# Recognition of a polymerase beta nucleotidyltransferase domain by a nanobody

The target is a polymerase beta nucleotidyltransferase domain-containing protein from Roseobacteraceae, possibly a single domain of it.

Target sequence: MTRFEVLLEQRRQLHLKAAMAAWQTIHAQLASKGIEHELFGSLAKGDFREHSDIDLMILGKLTWEERAMVRRIAEDTASNAQVALDLFFAEDFNEKKILALLEH

Starting nanobody (VHH): QVQLVESGGGLVQPGGSLRLSCAASRSISDDEWVGWYRQAPGKERESVASHRGGRPPEYADSVKGRFTISRDNAKNTVYLQMNSLKPEDTAVYYCTTEGFPKARISWGQGTQVTVSS

A model of the two together, with the target as the first chain:
Amino acid sequence: MTRFEVLLEQRRQLHLKAAMAAWQTIHAQLASKGIEHELFGSLAKGDFREHSDIDLMILGKLTWEERAMVRRIAEDTASNAQVALDLFFAEDFNEKKILALLEH
Amino acid sequence: QVQLVESGGGLVQPGGSLRLSCAASRSISDDEWVGWYRQAPGKERESVASHRGGRPPEYADSVKGRFTISRDNAKNTVYLQMNSLKPEDTAVYYCTTEGFPKARISWGQGTQVTVSS
Repeated sequence: MTRFEVLLEQRRQLHLKAAMAAWQTIHAQLASKGIEHELFGSLAKGDFREHSDIDLMILGKLTWEERAMVRRIAEDTASNAQVALDLFFAEDFNEKKILALLEH
Repeated sequence: QVQLVESGGGLVQPGGSLRLSCAASRSISDDEWVGWYRQAPGKERESVASHRGGRPPEYADSVKGRFTISRDNAKNTVYLQMNSLKPEDTAVYYCTTEGFPKARISWGQGTQVTVSS
């Protein structure tokens, strides 16, 4: 492995650790509020890369204020960890589209 | 990204009315939430009104019966009709959209509403 490849791998490992820690924080806060959710995408599959986002699906039917609370928890945590986040609310999609999103 | 530009703010006496407009840089579908927030000096930003197609509008208790959110999708515009204005309605009002399929919030620059004698 070249010196550049070692440095790139170290950055990937740090990014993965930050993303996992952010996910764990988001998960704990949403669970404590009874908000059903699922992690999906590369972090869930174990193929997370340097430029990958956390992909999070929020389940159930929510009011606008509940959606704002979820956005605040998820976005603030990801921003503090300097990790990108893609947030999805399942109520916005039909079942076929939900299944398609979660497979990716 | 959508760009949002609010207008229609100004100085108005208590009991008066204003209509805020929010011009969007693209069409906003019924699947996207639209909303209005406000922030008074020294206070946290608070939700005022919100709407998504297929659901009734939602309002803060402090504005129910006085404010009405609406949209004209053909004009890419969101409105807030504000009636029976009170001094406590004084704030900067922000238009927002929540995107679809990714739920990313977009904010306008804000428009000042001042309710004073």

The target's site combines aromatic and charged side chains. Helices present W64, R67, R71, E91 and D92, a strand runs from D86 to F89, and loops supply K61 to T63 and F93.

Numbering is sequential along each chain and follows no antibody scheme. All structures and binding outcomes here are computed, and none has been measured. Each round compares a nanobody variant with the parent sequence, the best design up to that point.

## Round 1: R55K and E58M

In CDR2, R55 forms a salt bridge with target E91 and a hydrogen bond to the target L62 backbone, while E58 bonds to the target W64 backbone. The variant shows a large loss of predicted affinity. No reliable pose emerges. Lysine may lack arginine's reach, and methionine cannot reproduce a carboxylate's hydrogen bonding.

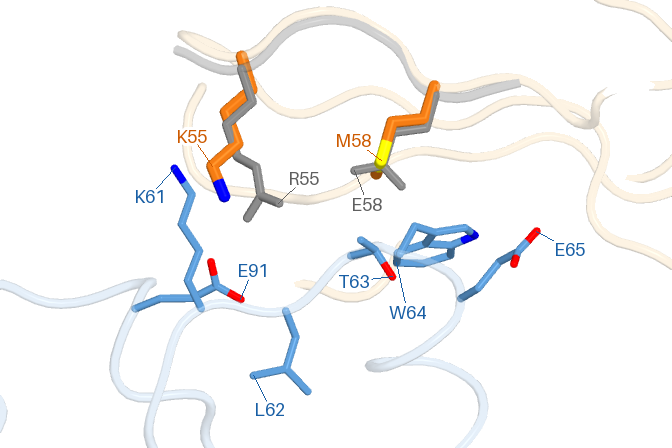
R55K and E58M overlaid on the parent pose near target K61 to E65 and E91, with old side chains gray, new ones orange and target residues blue. Throughout, dashed lines are the polar contacts of just the one model drawn; the text counts only contacts that most of the models share.

## Round 2: R52N and A103F

R52 in CDR2 pairs with target D92. A103 in CDR3 rests against target F89 and bonds backbone to backbone with target L87. According to the structural model, these substitutions sharply decrease binding. The complex is uncertain, but a lost charge or crowding beside the strand could be responsible.

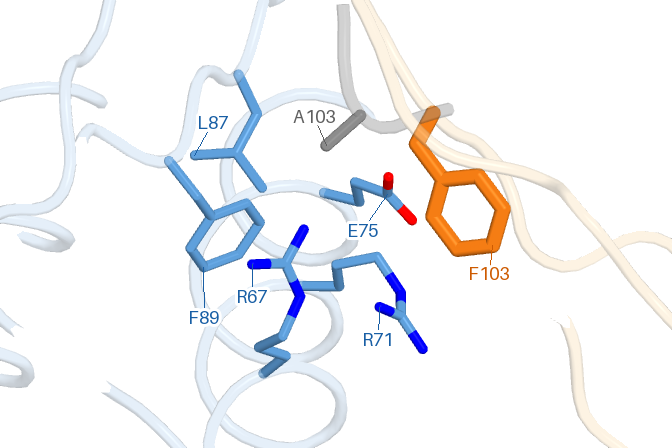
A103F overlaid on the parent pose near target R67, R71, L87 and F89.

## Round 3: P101L and R104K

In CDR3, P101 touches target F93 and R104 forms a salt bridge with target D86. Against the parent sequence, the variant ranks far lower for predicted binding and cannot be placed with confidence. Charge is conserved, so proline's rigidity or arginine's geometry may matter.

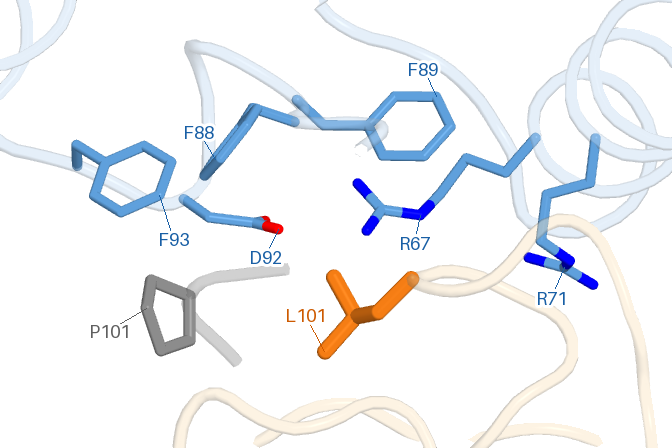
P101L overlaid on the parent pose near target F88, F89, D92 and F93.

## Round 4: F100I

F100 in CDR3 lies against target D92 and F93. The variant is predicted to bind better than the parent sequence, and F100I is carried forward. Isoleucine keeps both contacts, while binder R52 gains a salt bridge to target E91 and approaches the like-charged target R67. The smaller side chain may let neighbouring loops settle more favorably.

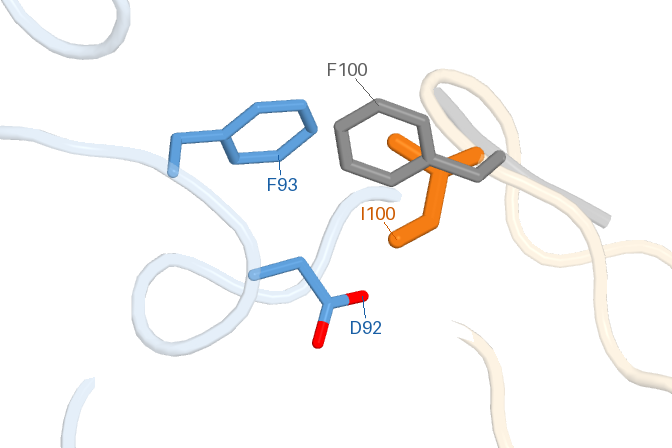
F100I beside target D92 and F93.

## Round 5: E98Y

E98 in CDR3 forms salt bridges with target R67 and R71, touches target W64 and lies near the like-charged target D92. The substitution brings a steep drop in predicted affinity, with no dependable pose. Pairing with the arginines probably outweighs any repulsion from the aspartate.

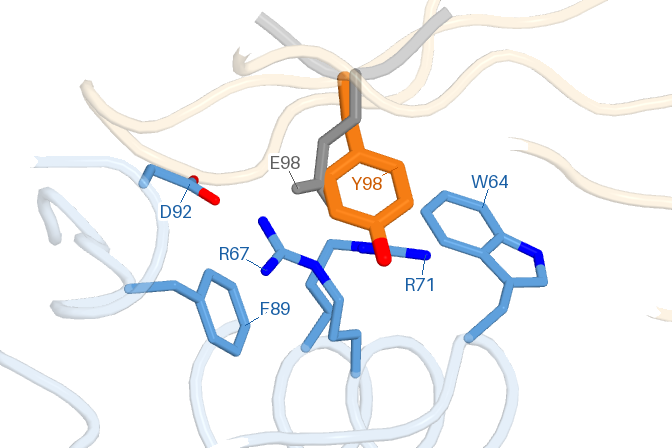
E98Y overlaid on the parent pose near target W64, R67, R71 and D92.

## Round 6: E98D and K102N

E98 pairs with the target arginines, while K102 in CDR3 pairs with target D86 and touches target F88. The model indicates much weaker binding and leaves the geometry unresolved. Aspartate may be too short, and asparagine gives up a charge, but their effects cannot be separated.

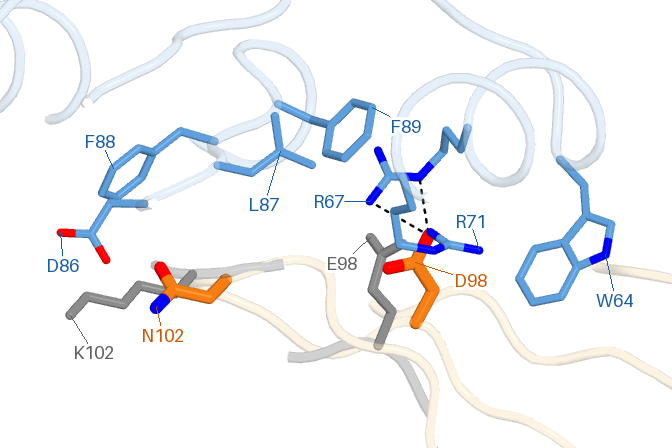
E98D and K102N among target R67, R71, D86 and F88.

## Round 7: R52H

R52 now forms salt bridges with target E91 and D92 and bonds to the E91 backbone. The variant ranks far below the parent sequence in computed binding. No trustworthy complex results, plausibly because the shorter, mostly neutral histidine cannot engage this acidic pair.

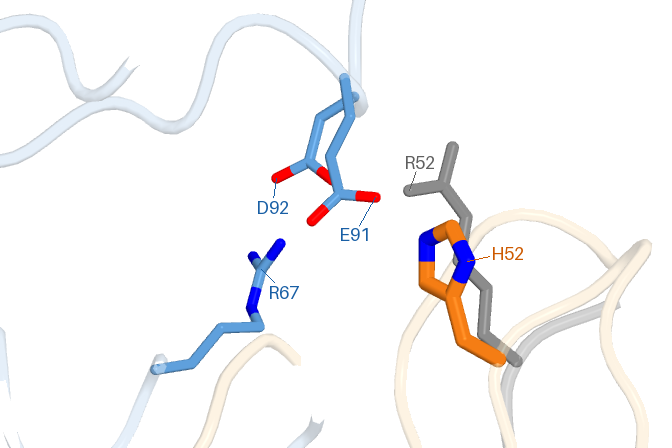
R52H overlaid on the parent pose near target R67, E91 and D92.

## Round 8: S50T and R104K

S50 in CDR2 touches target W64, and R104 pairs with target D86. Next to the parent sequence, the variant is expected to bind far worse, and its placement is uncertain. Threonine may crowd the tryptophan. R104K, shared with round 3, is also suspect, although neither round isolates it.

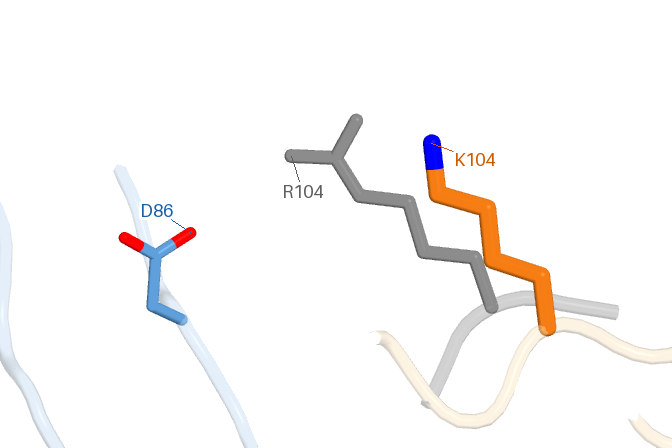
R104K beside target D86.

## Round 9: R55A and P101G

R55 contacts target K61, L62 and E91, while P101 rests against target F88 and F93. Predicted affinity falls steeply, leaving no convincing pose. Both substitutions remove contact surface, and glycine may also loosen CDR3.

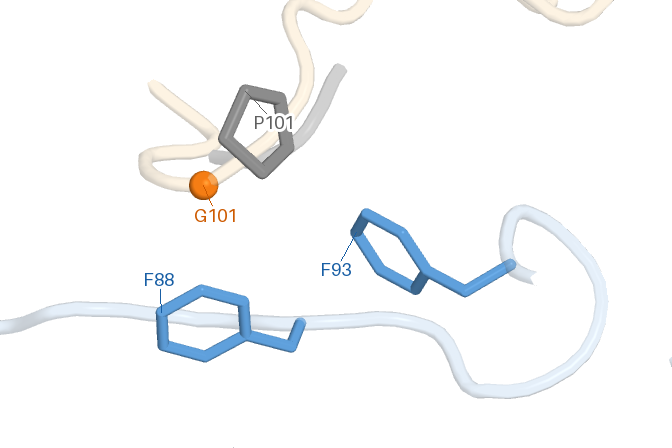
P101G beside target F88 and F93.

## Round 10: I100P and K102P

I100 touches target D92 and F93, and K102 engages target D86 and F88. In the model, binding decreases greatly and the interface is ill-defined. Three consecutive prolines could distort the loop, and lysine's charge is also gone.

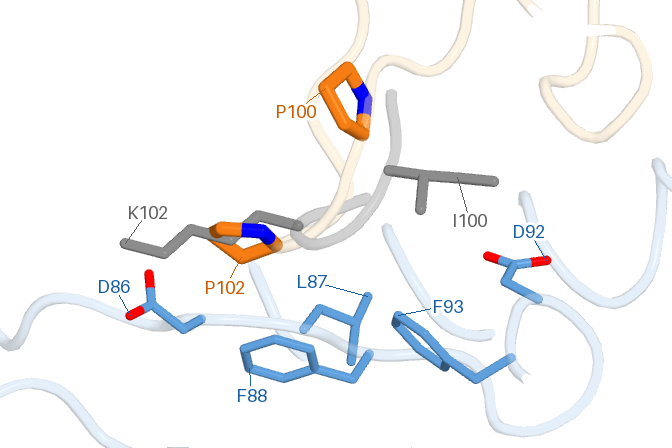
I100P and K102P near target D86, F88, D92 and F93.

## Round 11: S50N and R52L

S50 adjoins target W64, and R52 engages target E91 and D92. The variant ranks far beneath the parent sequence for predicted binding, without a credible complex. Leucine cannot form salt bridges, consistent with a need for positive charge at position 52, though S50N may contribute.

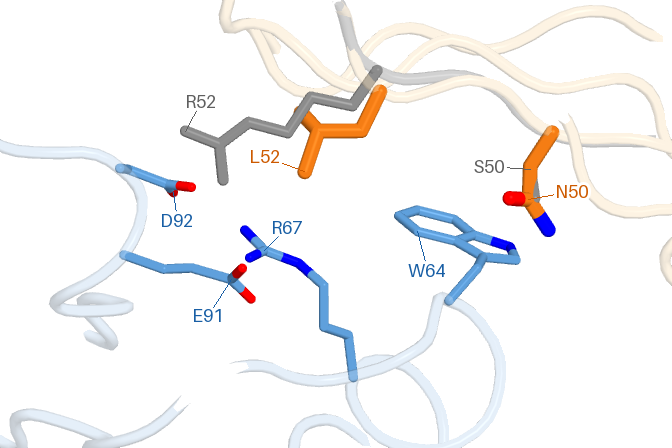
S50N and R52L overlaid on the parent pose near target W64, R67, E91 and D92.

## Round 12: I100Y and R104Y

I100 meets target D92 and F93, while R104 pairs with target D86. The variant is modelled to bind much worse than the parent sequence. Its contacts are unresolved, but renewed aromatic bulk at 100 or the missing charge at 104 could explain the loss.

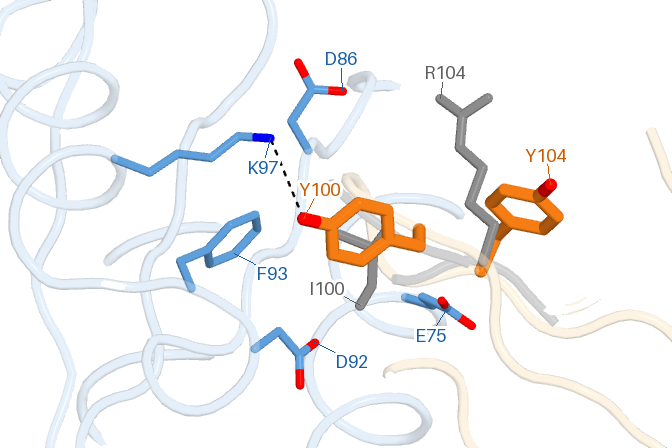
I100Y and R104Y near target E75, D86, D92 and F93.

## Round 13: I100W and K102S

I100 sits against target D92 and F93, and K102 against target D86 and F88. The result is a large predicted affinity loss with no secure pose. Tryptophan may be too bulky, and serine offers neither lysine's length nor its charge.

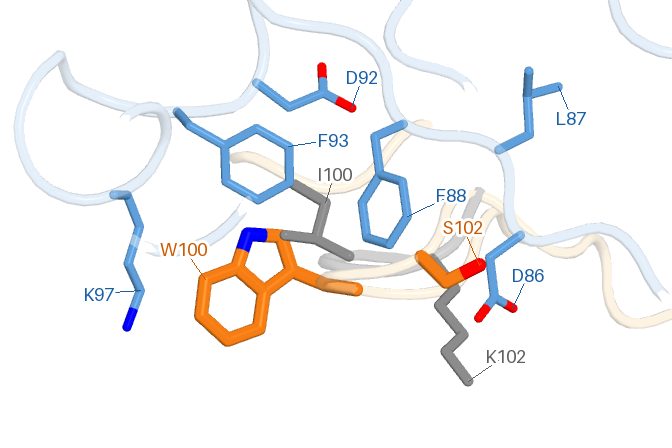
I100W and K102S near target D86, F88, D92 and F93.

## Round 14: W33S and E58M

W33 in CDR1 lies against target W64 and R67. E58 touches target T63 and bonds to the target W64 backbone. The model predicts greatly reduced binding and gives no clear arrangement. Losing aromatic surface, the hydrogen bond or both probably loosens the hold around target W64.

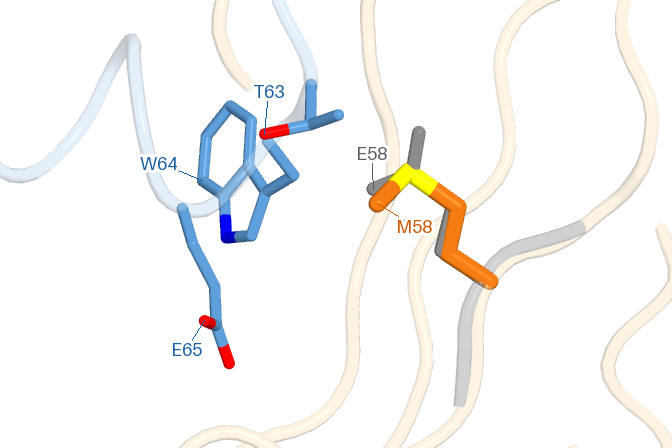
E58M overlaid on the parent pose near target T63, W64 and E65.

## Round 15: S50A and I105L

S50 and CDR3 residue I105 both touch target W64, and I105 also meets target R71. The variant ranks above the parent sequence for predicted binding, and both substitutions are kept. The new side chains retain these contacts, and binder E58 now also packs against target W64. A better nonpolar fit around the tryptophan is plausible, though neither substitution can be credited alone.

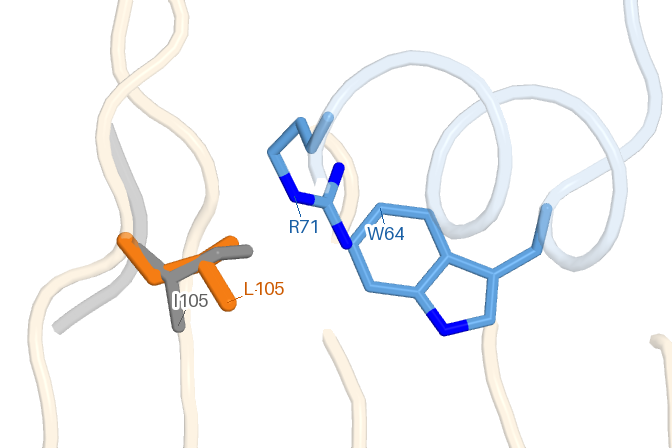
I105L beside target W64 and R71.

## Round 16: P101I

P101 contacts target F88 and F93. The variant is predicted to bind far worse than the parent sequence. Isoleucine still touches both rings, but binder I100 loses target D92 and F93, and binder framework residue Y37 loses its hydrogen bond to target W64. Proline therefore seems to maintain a loop shape on which other contacts depend.

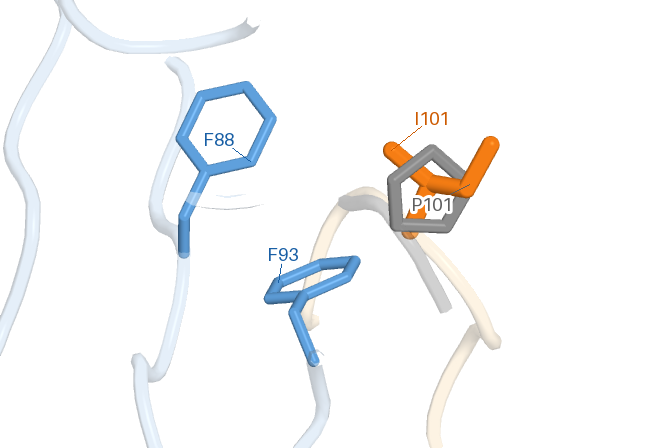
P101I beside target F88 and F93.

## Round 17: D30S and L105M

D30 in CDR1 has no persistent target contact, while L105 touches target W64 and R71. The variant gains predicted affinity and becomes the parent sequence. S30 likewise lacks a stable partner, and M105 keeps leucine's contacts. Binder E98 gains packing against target R71, as does binder A103 against target L87. Flexible methionine may seat CDR3 more closely, although an indirect effect of D30S remains possible.

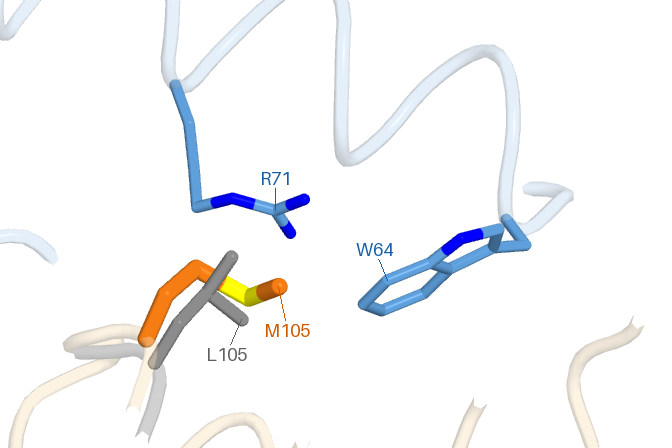
L105M beside target W64 and R71.

## Round 18: P101L

P101, which rests against target F88 and F93, now changes to leucine alone. According to the model, binding drops sharply, and no pose is well supported. As with isoleucine, hydrophobic bulk apparently cannot replace proline's backbone constraint.

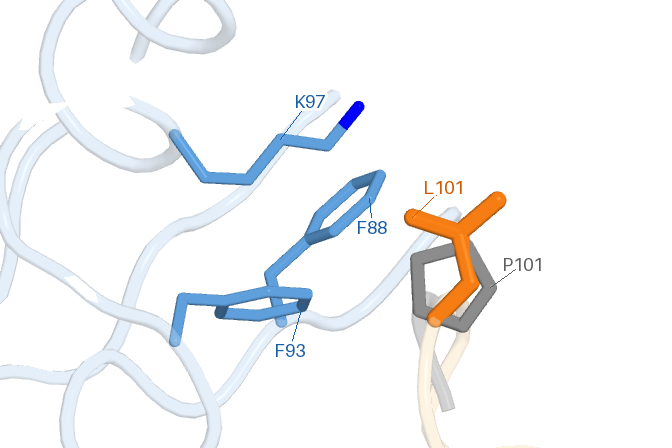
P101L near target F88, F93 and K97.

## The resulting nanobody

The best design comes from round 17 and carries D30S, S50A, F100I and I105M relative to the start. Its predicted binding is far better than the starting nanobody's, and its interface is modelled with confidence.

Final sequence: QVQLVESGGGLVQPGGSLRLSCAASRSISSDEWVGWYRQAPGKERESVAAHRGGRPPEYADSVKGRFTISRDNAKNTVYLQMNSLKPEDTAVYYCTTEGIPKARMSWGQGTQVTVSS

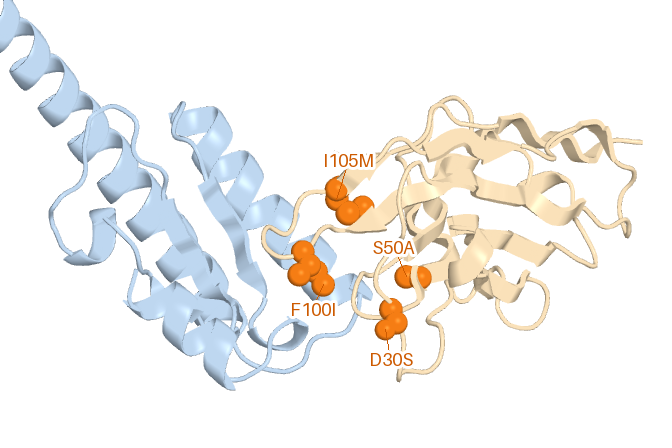
The final complex, with the target pale blue, the binder pale orange and side chains that differ from the start as orange spheres.

## What this target wants from a binder

The predictions favor a close enclosure of target W64, with packing from binder W33, a small A50 and a flexible, nonpolar M105, and hydrogen bonds from binder Y37, S47 and E58.

They also favor long, complementary charged side chains: binder R52 and R55 for target E91, binder E98 for target R67 and R71, and binder K102 for target D86. Single substitutions support this at 52 and 98, whereas the case for keeping R55, K102 and R104 rests on paired changes.

CDR3 is predicted to do best with isoleucine at 100, proline at 101 and alanine at 103, whose backbone pairs with target L87. The predictions disfavor removing or shortening the interface's charged side chains and replacing P101. Every predicted gain involves a modest change in packing that leaves those residues in place.